Student: What surface does the binder cover on this target, the ribosomal protein bS18-alanine N-acetyltransferase of Candidatus Arthromitus?

The target sequence is MIDFKKIHVKKSNSSHINSIYLISKSNIKNSWSIESFNDDFNNIFSEYFSLMYENKIIGFISIWVIIDEVTITNISIHNEYKGIGLSNYLMDYLINNYDNYTILLEVRESNKIAINLYKKFKFKEIGRRNNYYKFPSEDAIIMKKF

The 63-residue minibinder starts as RNKLRELLEEYLELEKFLEKRAKNADDGDEDSPMLEDLMKRMMEKIMSYLEELVEEEEEEEEQ

Here is the predicted structure of the unmutated complex.
Amino acid sequence: MIDFKKIHVKKSNSSHINSIYLISKSNIKNSWSIESFNDDFNNIFSEYFSLMYENKIIGFISIWVIIDEVTITNISIHNEYKGIGLSNYLMDYLINNYDNYTILLEVRESNKIAINLYKKFKFKEIGRRNNYYKFPSEDAIIMKKF
Amino acid sequence: RNKLRELLEEYLELEKFLEKRAKNADDGDEDSPMLEDLMKRMMEKIMSYLEELVEEEEEEEEQ
Repeated sequence: MIDFKKIHVKKSNSSHINSIYLISKSNIKNSWSIESFNDDFNNIFSEYFSLMYENKIIGFISIWVIIDEVTITNISIHNEYKGIGLSNYLMDYLINNYDNYTILLEVRESNKIAINLYKKFKFKEIGRRNNYYKFPSEDAIIMKKF
Repeated sequence: RNKLRELLEEYLELEKFLEKRAKNADDGDEDSPMLEDLMKRMMEKIMSYLEELVEEEEEEEEQ
């Protein structure tokens, strides 16, 4: 049983990156390599936040902050912790800490769970890119929170 | 001007990231075209903002 009082979000540090990679790899086909995560973590426009259960990393969100826009580049929850709304903690943290930014993302059209999550947080579909994703080929939905 | 410097640093970091991913395209990274497109759009946004800053400086010199 999860004790929700022990869940918190904190800024990721370099010791988190291996766990972030493993969470991403287990959930996303063609996820980023460990080298790509390390490179992106060290970019001056990148921000990483870890979802913690006590001292265990159980999820993360990564973003790019450029000018007045935030782009969500990755969001994932550890497989053993899925299905109980824990992504809400990451989205709440992002929205509360970047409330003066527009927030953008791209998502596979078939990913209805993620799309519904984003709609809950006031993201709206603003566009579509035909056959943007590969293997399989699929449209991307572009969503924005104003 | 710290704002200009910050924007140029962001632009240069995006170029390095894009170049490194392009060199590693054969590693089976199927998200590479999507990330490349996102980086290109961000670089265009930075360049557009830099152009606005130059225009603002030209207007101030005329006053």

Tutor: The site spans a helix, several strands and nearby loops, mixing hydrophobic and charged side chains. All structures and binding changes here are computed, not measured. Every change is to the binder, and is judged against the parent sequence, the best so far.

Student: Is methionine in place of Arg21 expected to enhance or reduce affinity?

Tutor: Neither, so the parent stays. With either residue in this first-helix position, the binder has no reliable placement.

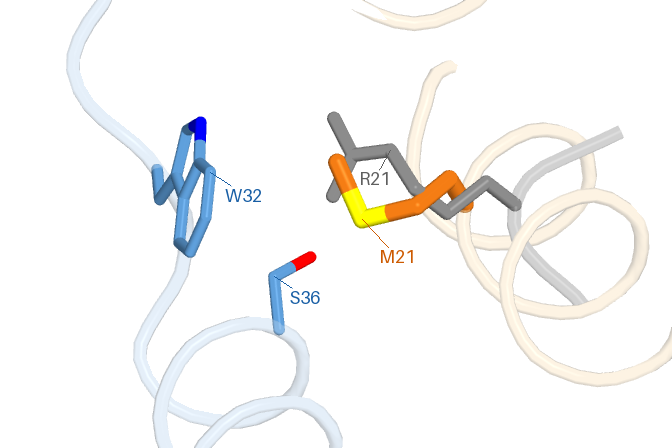
Methionine in place of Arg21 near target Trp32 and Ser36, with the old side chain gray, the new one orange and target residues blue. Only one of the repeated predictions is pictured each time, with dashes for its possible hydrogen bonds; the text counts only contacts that most of the models share.

Student: How do threonine in place of Met42 and lysine in place of Tyr49 affect predicted affinity?

Tutor: They probably raise it greatly, and this design becomes the parent. A credible pose appears, with second-helix Thr42 against target Trp64 and Ile66, and Lys49 against target Ile67. Smaller or more flexible side chains may let the helix settle, but neither change is tested alone.

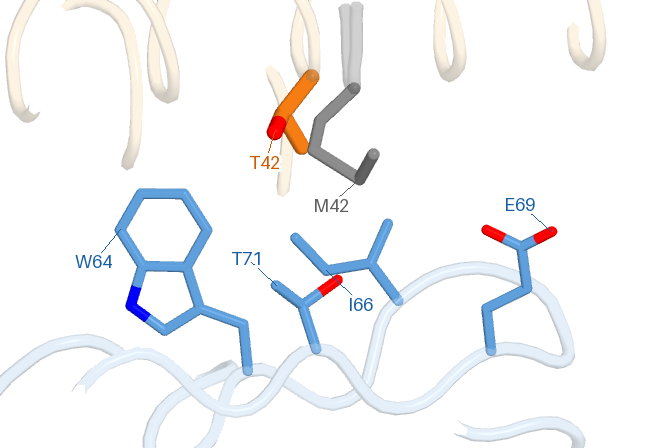
Threonine in place of Met42, with target Trp64, Ile66, Glu69 and Thr71.

Student: How would the binder fare with arginine in place of Lys45, asparagine in place of Ile46 and glycine in place of Ser48?

Tutor: Likely far worse than the parent. Lys45 pairs with target Glu69, Ile46 rests on target Ile66, and Ser48 has no steady partner; the variant has no dependable pose. Glycine can destabilize a helix, but the cause isn't isolated.

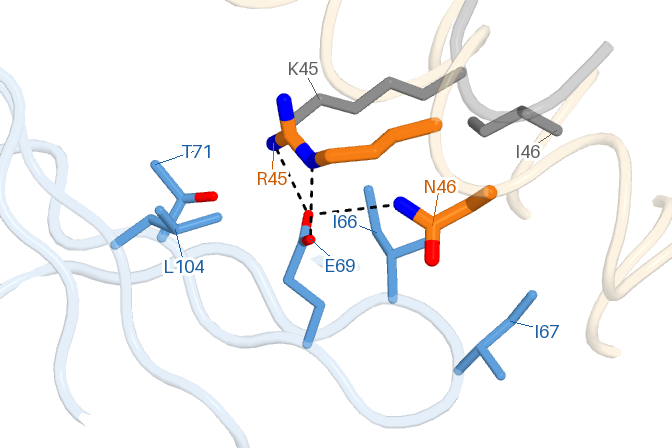
Arginine in place of Lys45 and asparagine in place of Ile46, with target Ile66, Ile67 and Glu69.

Student: How would modelled binding shift with alanine in place of Leu7, isoleucine in place of Met39 and asparagine in place of Ile46?

Tutor: It would probably strengthen, and all three carry forward. Ile39 packs against target Trp64, which methionine only grazes. Ala7 keeps the contact with target Ile67, while Asn46 loosens that with Ile66. Binder Glu10 also gains a hydrogen bond to the target's Ile67 backbone. The credit can't be divided.

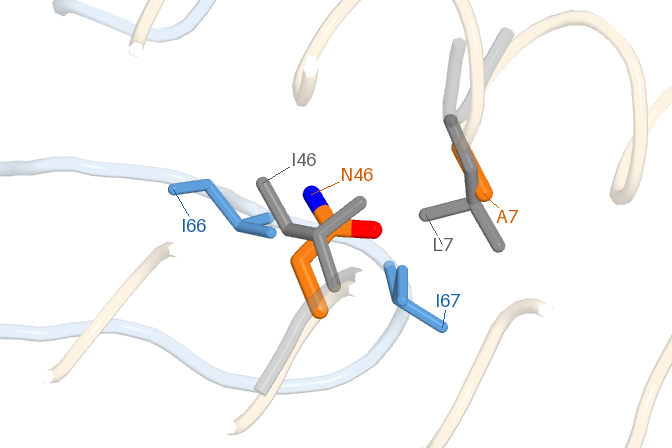
Asparagine in place of Ile46 and alanine in place of Leu7, with target Ile66 and Ile67.

Student: Would tryptophan in place of Phe17 and phenylalanine in place of Arg41 be expected to raise or lower binding?

Tutor: Lower it sharply, most likely. On the first helix, Trp17 keeps target Asp39, Asp40 and Trp64 but loses Asn43. On the second, Phe41 still lies against target Arg129, but cannot make arginine's salt bridge to Glu106 or hydrogen bond to Tyr132.

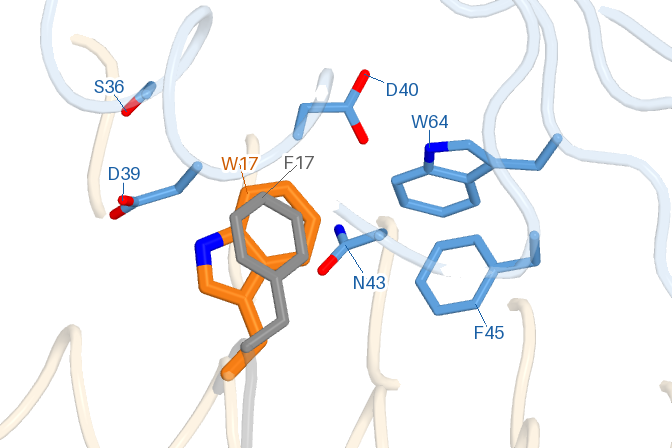
Tryptophan in place of Phe17, with target Asp39, Asp40, Asn43 and Trp64.

Student: Do leucine in place of Glu10, isoleucine in place of Asn24 and histidine in place of Met34 strengthen the hold?

Tutor: No, predicted binding weakens. Leu10 adds packing on target Ile44 and Phe45 but forfeits the backbone hydrogen bond to Ile67, and binder Glu13 loses its own to Ile44. Position 24 stays marginal, and His34 keeps target Tyr132 and Tyr133 but leaves Asn30.

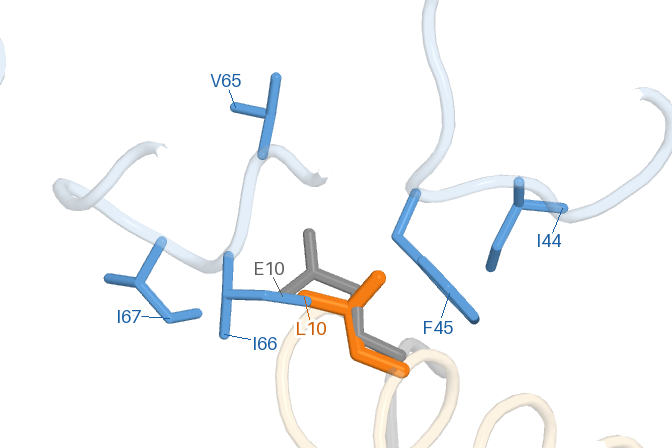
Leucine in place of Glu10, with target Ile44, Phe45, Ile66 and Ile67.

Student: Is glutamine in place of Arg41 expected to enhance or reduce affinity?

Tutor: To reduce it greatly. Shorter and neutral, glutamine only brushes target Glu106 and loses Arg129 and Tyr132. Arginine's reach and charge apparently outweigh any repulsion from target Arg129.

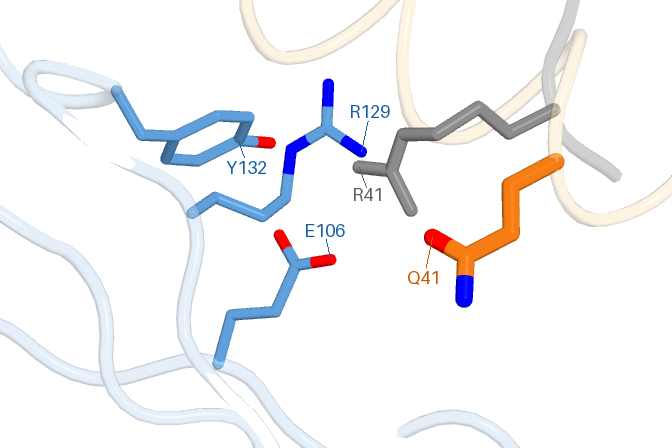
Glutamine in place of Arg41, with target Glu106, Arg129 and Tyr132.

Student: What do methionine in place of Arg21, threonine in place of Asn24 and proline in place of Asp31 do to computed affinity?

Tutor: They probably lower it. Arg21 forms a salt bridge with target Asp39, and Asp31, early in the second helix, hydrogen-bonds to target Ser33 and Ser36. Methionine and proline cannot supply those bonds, and none of the new residues keeps a steady contact.

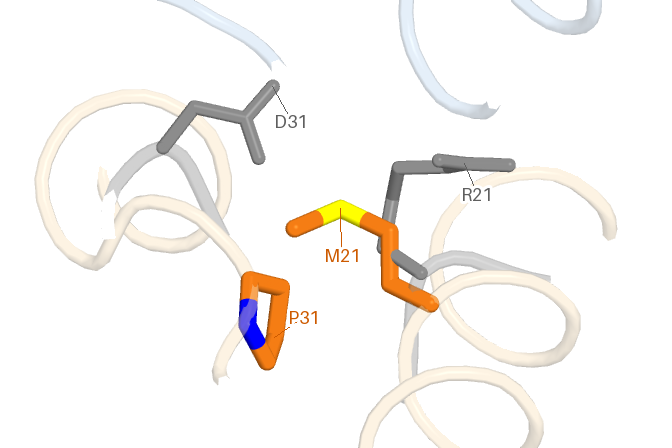
Proline in place of Asp31 and methionine in place of Arg21, with the old binder laid onto the new pose and no target residue near enough to draw.

Student: How would it fare with tyrosine in place of Asp37 and tryptophan in place of Ile39?

Tutor: Likely far worse, with no trustworthy pose. Asp37 only skims target Tyr132, whereas Ile39 packs on target Trp64. Bulky rings may crowd this face of the second helix.

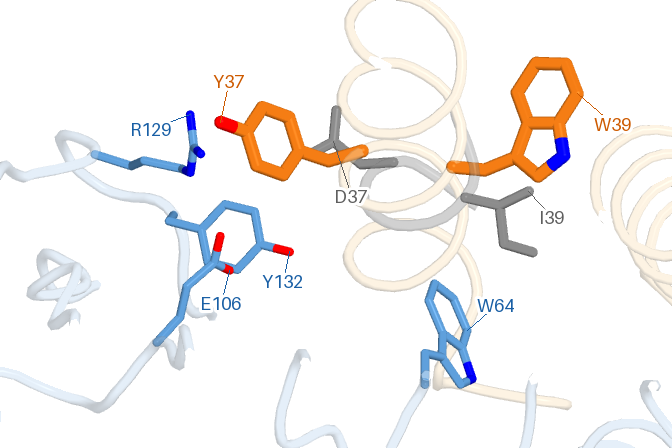
Tyrosine in place of Asp37 and tryptophan in place of Ile39, laid onto the earlier pose near target Trp64 and Tyr132.

Student: How would predicted binding shift with valine in place of Leu35?

Tutor: It would likely weaken greatly. This second-helix leucine spans target Trp32 and Trp64, while valine reaches only Trp32. The extra length seems necessary to cover both rings.

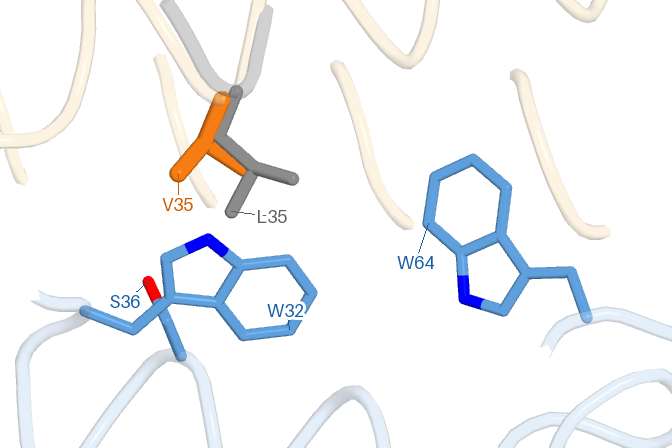
Valine in place of Leu35, with target Trp32 and Trp64.

Student: Would arginine in place of Lys45, by itself, be predicted to raise or lower binding?

Tutor: Raise it, most likely, giving a new parent. Arginine keeps the salt bridge to target Glu69, and its broad guanidinium tip plausibly explains the added hydrogen bond to Thr71 and packing on Leu104. The parent now holds both Arg45 and Asn46, casting suspicion on Gly48 in the earlier design, though the background differs.

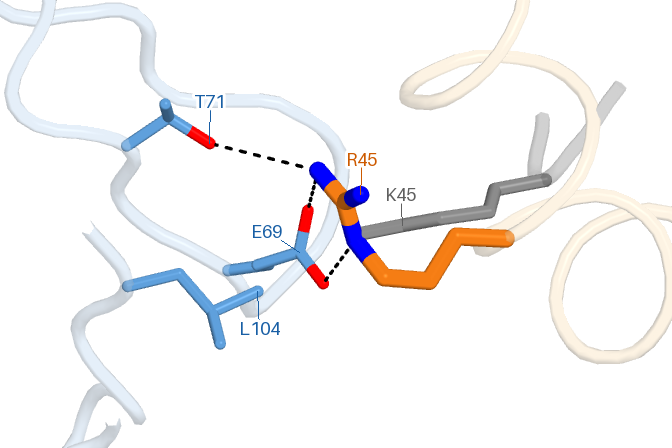
Arginine in place of Lys45, with target Glu69, Thr71 and Leu104.

Student: Do tyrosine in place of Phe17 and isoleucine in place of Leu50 strengthen the hold?

Tutor: No, it is predicted to weaken. Ile50 packs more closely on target Ile67, but Tyr17 trades target Asp39 and Asp40 for Phe45, and binder Glu13 loses its backbone hydrogen bond. The added hydroxyl may displace the ring.

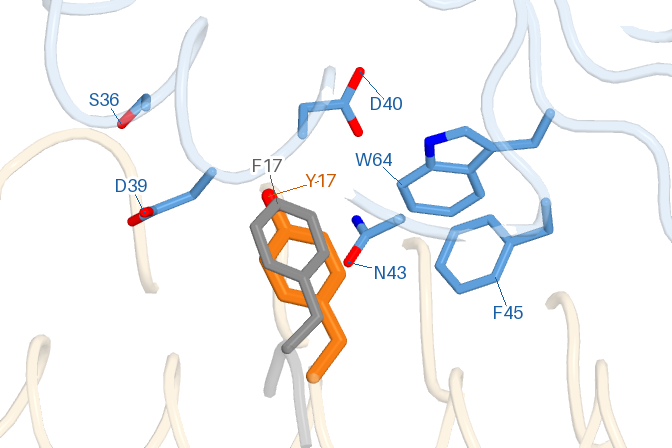
Tyrosine in place of Phe17, with target Asp39, Asp40, Phe45 and Trp64.

Student: Are leucine in place of Glu10 and proline in place of Asp31 expected to enhance or reduce affinity?

Tutor: To reduce it greatly. Leu10 again trades a hydrogen bond for packing, while Pro31 gives up target Trp32, Ser33 and Ser36. Polar anchors on both helices disappear together.

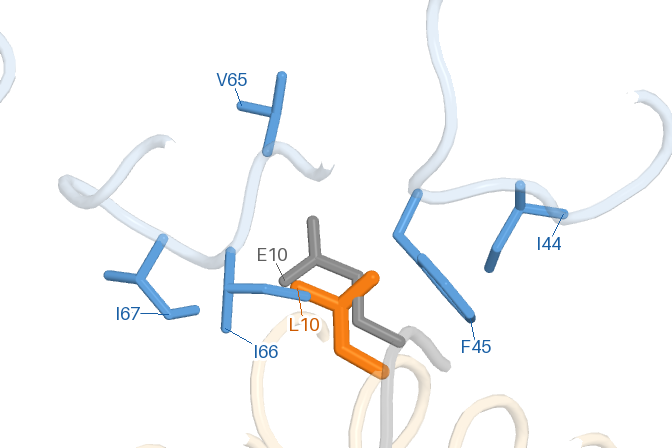
Leucine in place of Glu10, with target Ile44, Phe45, Ile66 and Ile67.

Student: How do tryptophan in place of Glu13, leucine in place of Phe17 and arginine in place of Asn24 affect modelled affinity?

Tutor: They probably lower it steeply. Trp13 swaps the hydrogen bond to the target's Ile44 backbone for one to Asn43, and Arg24 leaves target Glu35 for Asp39. Leu17 loses most of phenylalanine's packing, including target Trp64, which may be the largest cost.

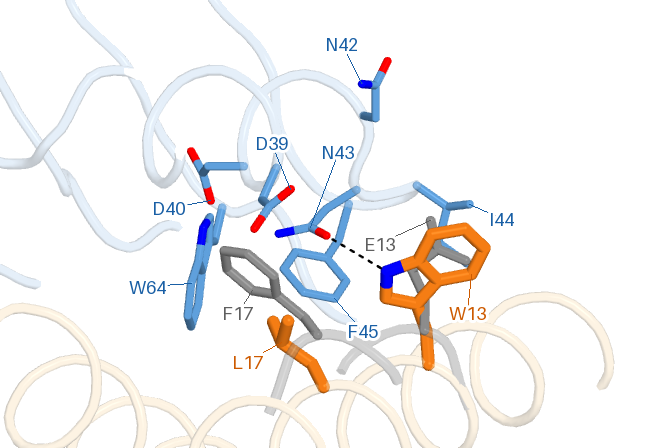
Tryptophan in place of Glu13 and leucine in place of Phe17, with target Asn43, Ile44, Phe45 and Trp64.

Student: How would it fare with isoleucine in place of Leu14, methionine in place of Glu30 and arginine in place of Leu38?

Tutor: Likely far worse, without a convincing pose. In the parent, Leu14 contacts target Phe45 and Ile66, the loop's Glu30 meets Phe135, and Leu38 lies on Trp64. Burying a charge at 38 could be costly, though it isn't tested alone.

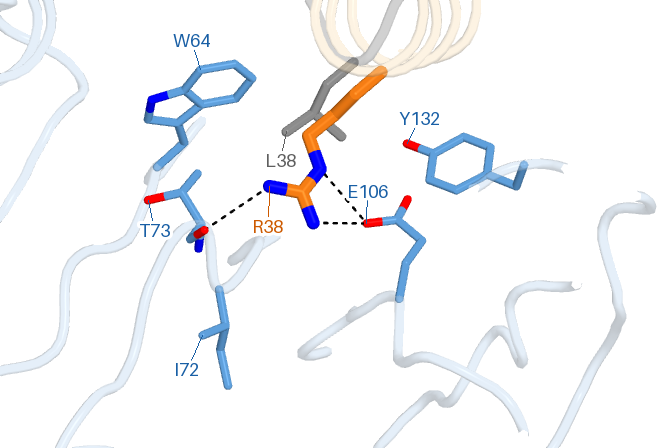
Arginine in place of Leu38, with target Trp64, Thr73 and Glu106.

Student: How would computed binding shift with isoleucine in place of Glu13, leucine in place of Glu30 and valine in place of Arg45?

Tutor: It would likely weaken greatly, and the pose becomes uncertain. These hydrocarbon side chains cannot reproduce Glu13's hydrogen bond to target Ile44 or Arg45's bonds to target Glu69 and Thr71.

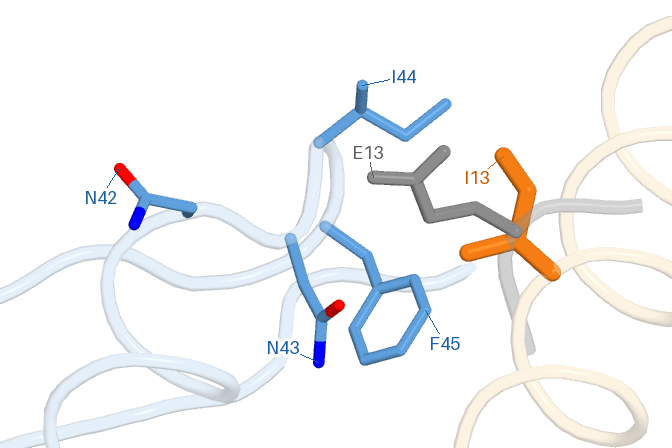
Isoleucine in place of Glu13, with target Asn43, Ile44 and Phe45.

Student: Would leucine in place of Glu10 alone be expected to raise or lower binding?

Tutor: Lower it, most likely. Packing on target Ile44 and Phe45 apparently doesn't repay the lost backbone hydrogen bonds, Glu10's to target Ile67 and Glu13's to Ile44. The drop is milder than with Pro31 added, suggesting binder Asp31 matters too.

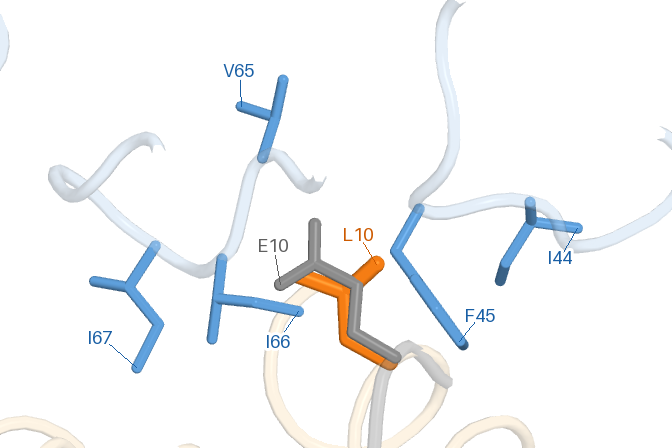
Leucine in place of Glu10, with target Ile44, Phe45, Ile66 and Ile67.

Student: Do phenylalanine in place of Glu9, isoleucine in place of Leu14 and glutamate in place of Arg21 strengthen the hold?

Tutor: No, predicted binding is far weaker, with no reliable pose. Glu9 hardly reaches target Ile44, but Leu14 packs on the target and Arg21 pairs with its Asp39. Glutamate might be repelled there, and the branched isoleucine may fit poorly.

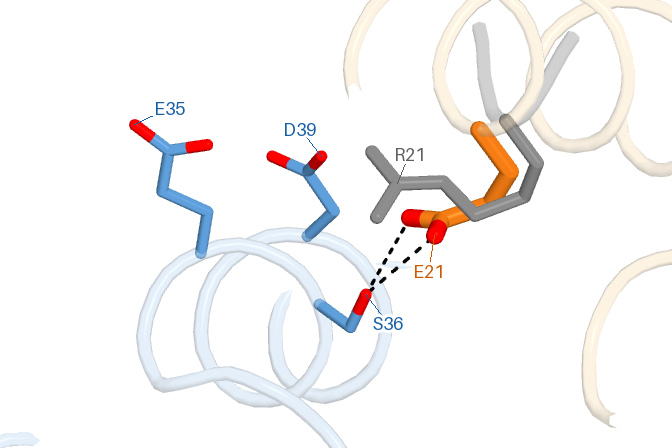
Glutamate in place of Arg21, with target Glu35, Ser36 and Asp39.

Student: Which design is best overall?

Tutor: The one carrying Ala7, Ile39, Thr42, Arg45, Asn46 and Lys49, predicted with a confident interface to bind far better than the start.

Its sequence is RNKLREALEEYLELEKFLEKRAKNADDGDEDSPMLEDLIKRTMERNMSKLEELVEEEEEEEEQ

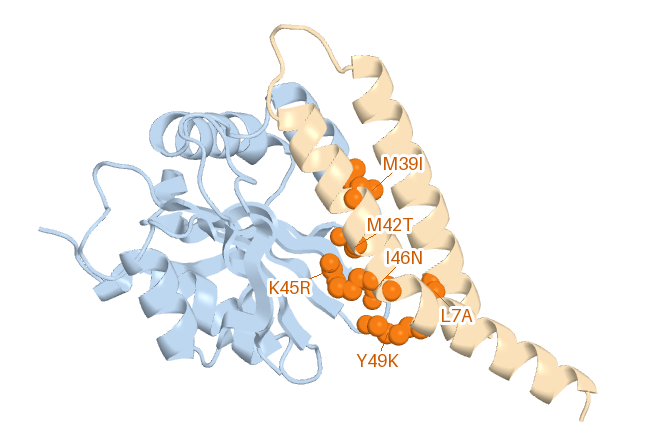
The final complex, with the target pale blue, the binder pale orange and side chains differing from the start as orange spheres.

Student: So what does this target want?

Tutor: The predictions favor a close hydrophobic fit around target Trp64 and Ile66, from binder Leu14, Phe17, Leu35, Leu38 and Ile39, with compact Thr42 alongside. Around that core, they favor positive binder residues facing target acids: Lys20 and Arg21 at Asp39, Arg41 at Glu106, Arg45 at Glu69 and Lys49 at Asp68. Binder Glu10, Glu13 and Asp31 supply hydrogen bonds to the target's backbone.

They disfavor shortening Leu35, neutralizing Arg41 and trading Glu10's hydrogen bond for hydrophobic contact. Less certainly, since these changes come in groups, they also disfavor replacing Phe17, putting proline at 31, and forcing bulk or charge against target Trp64.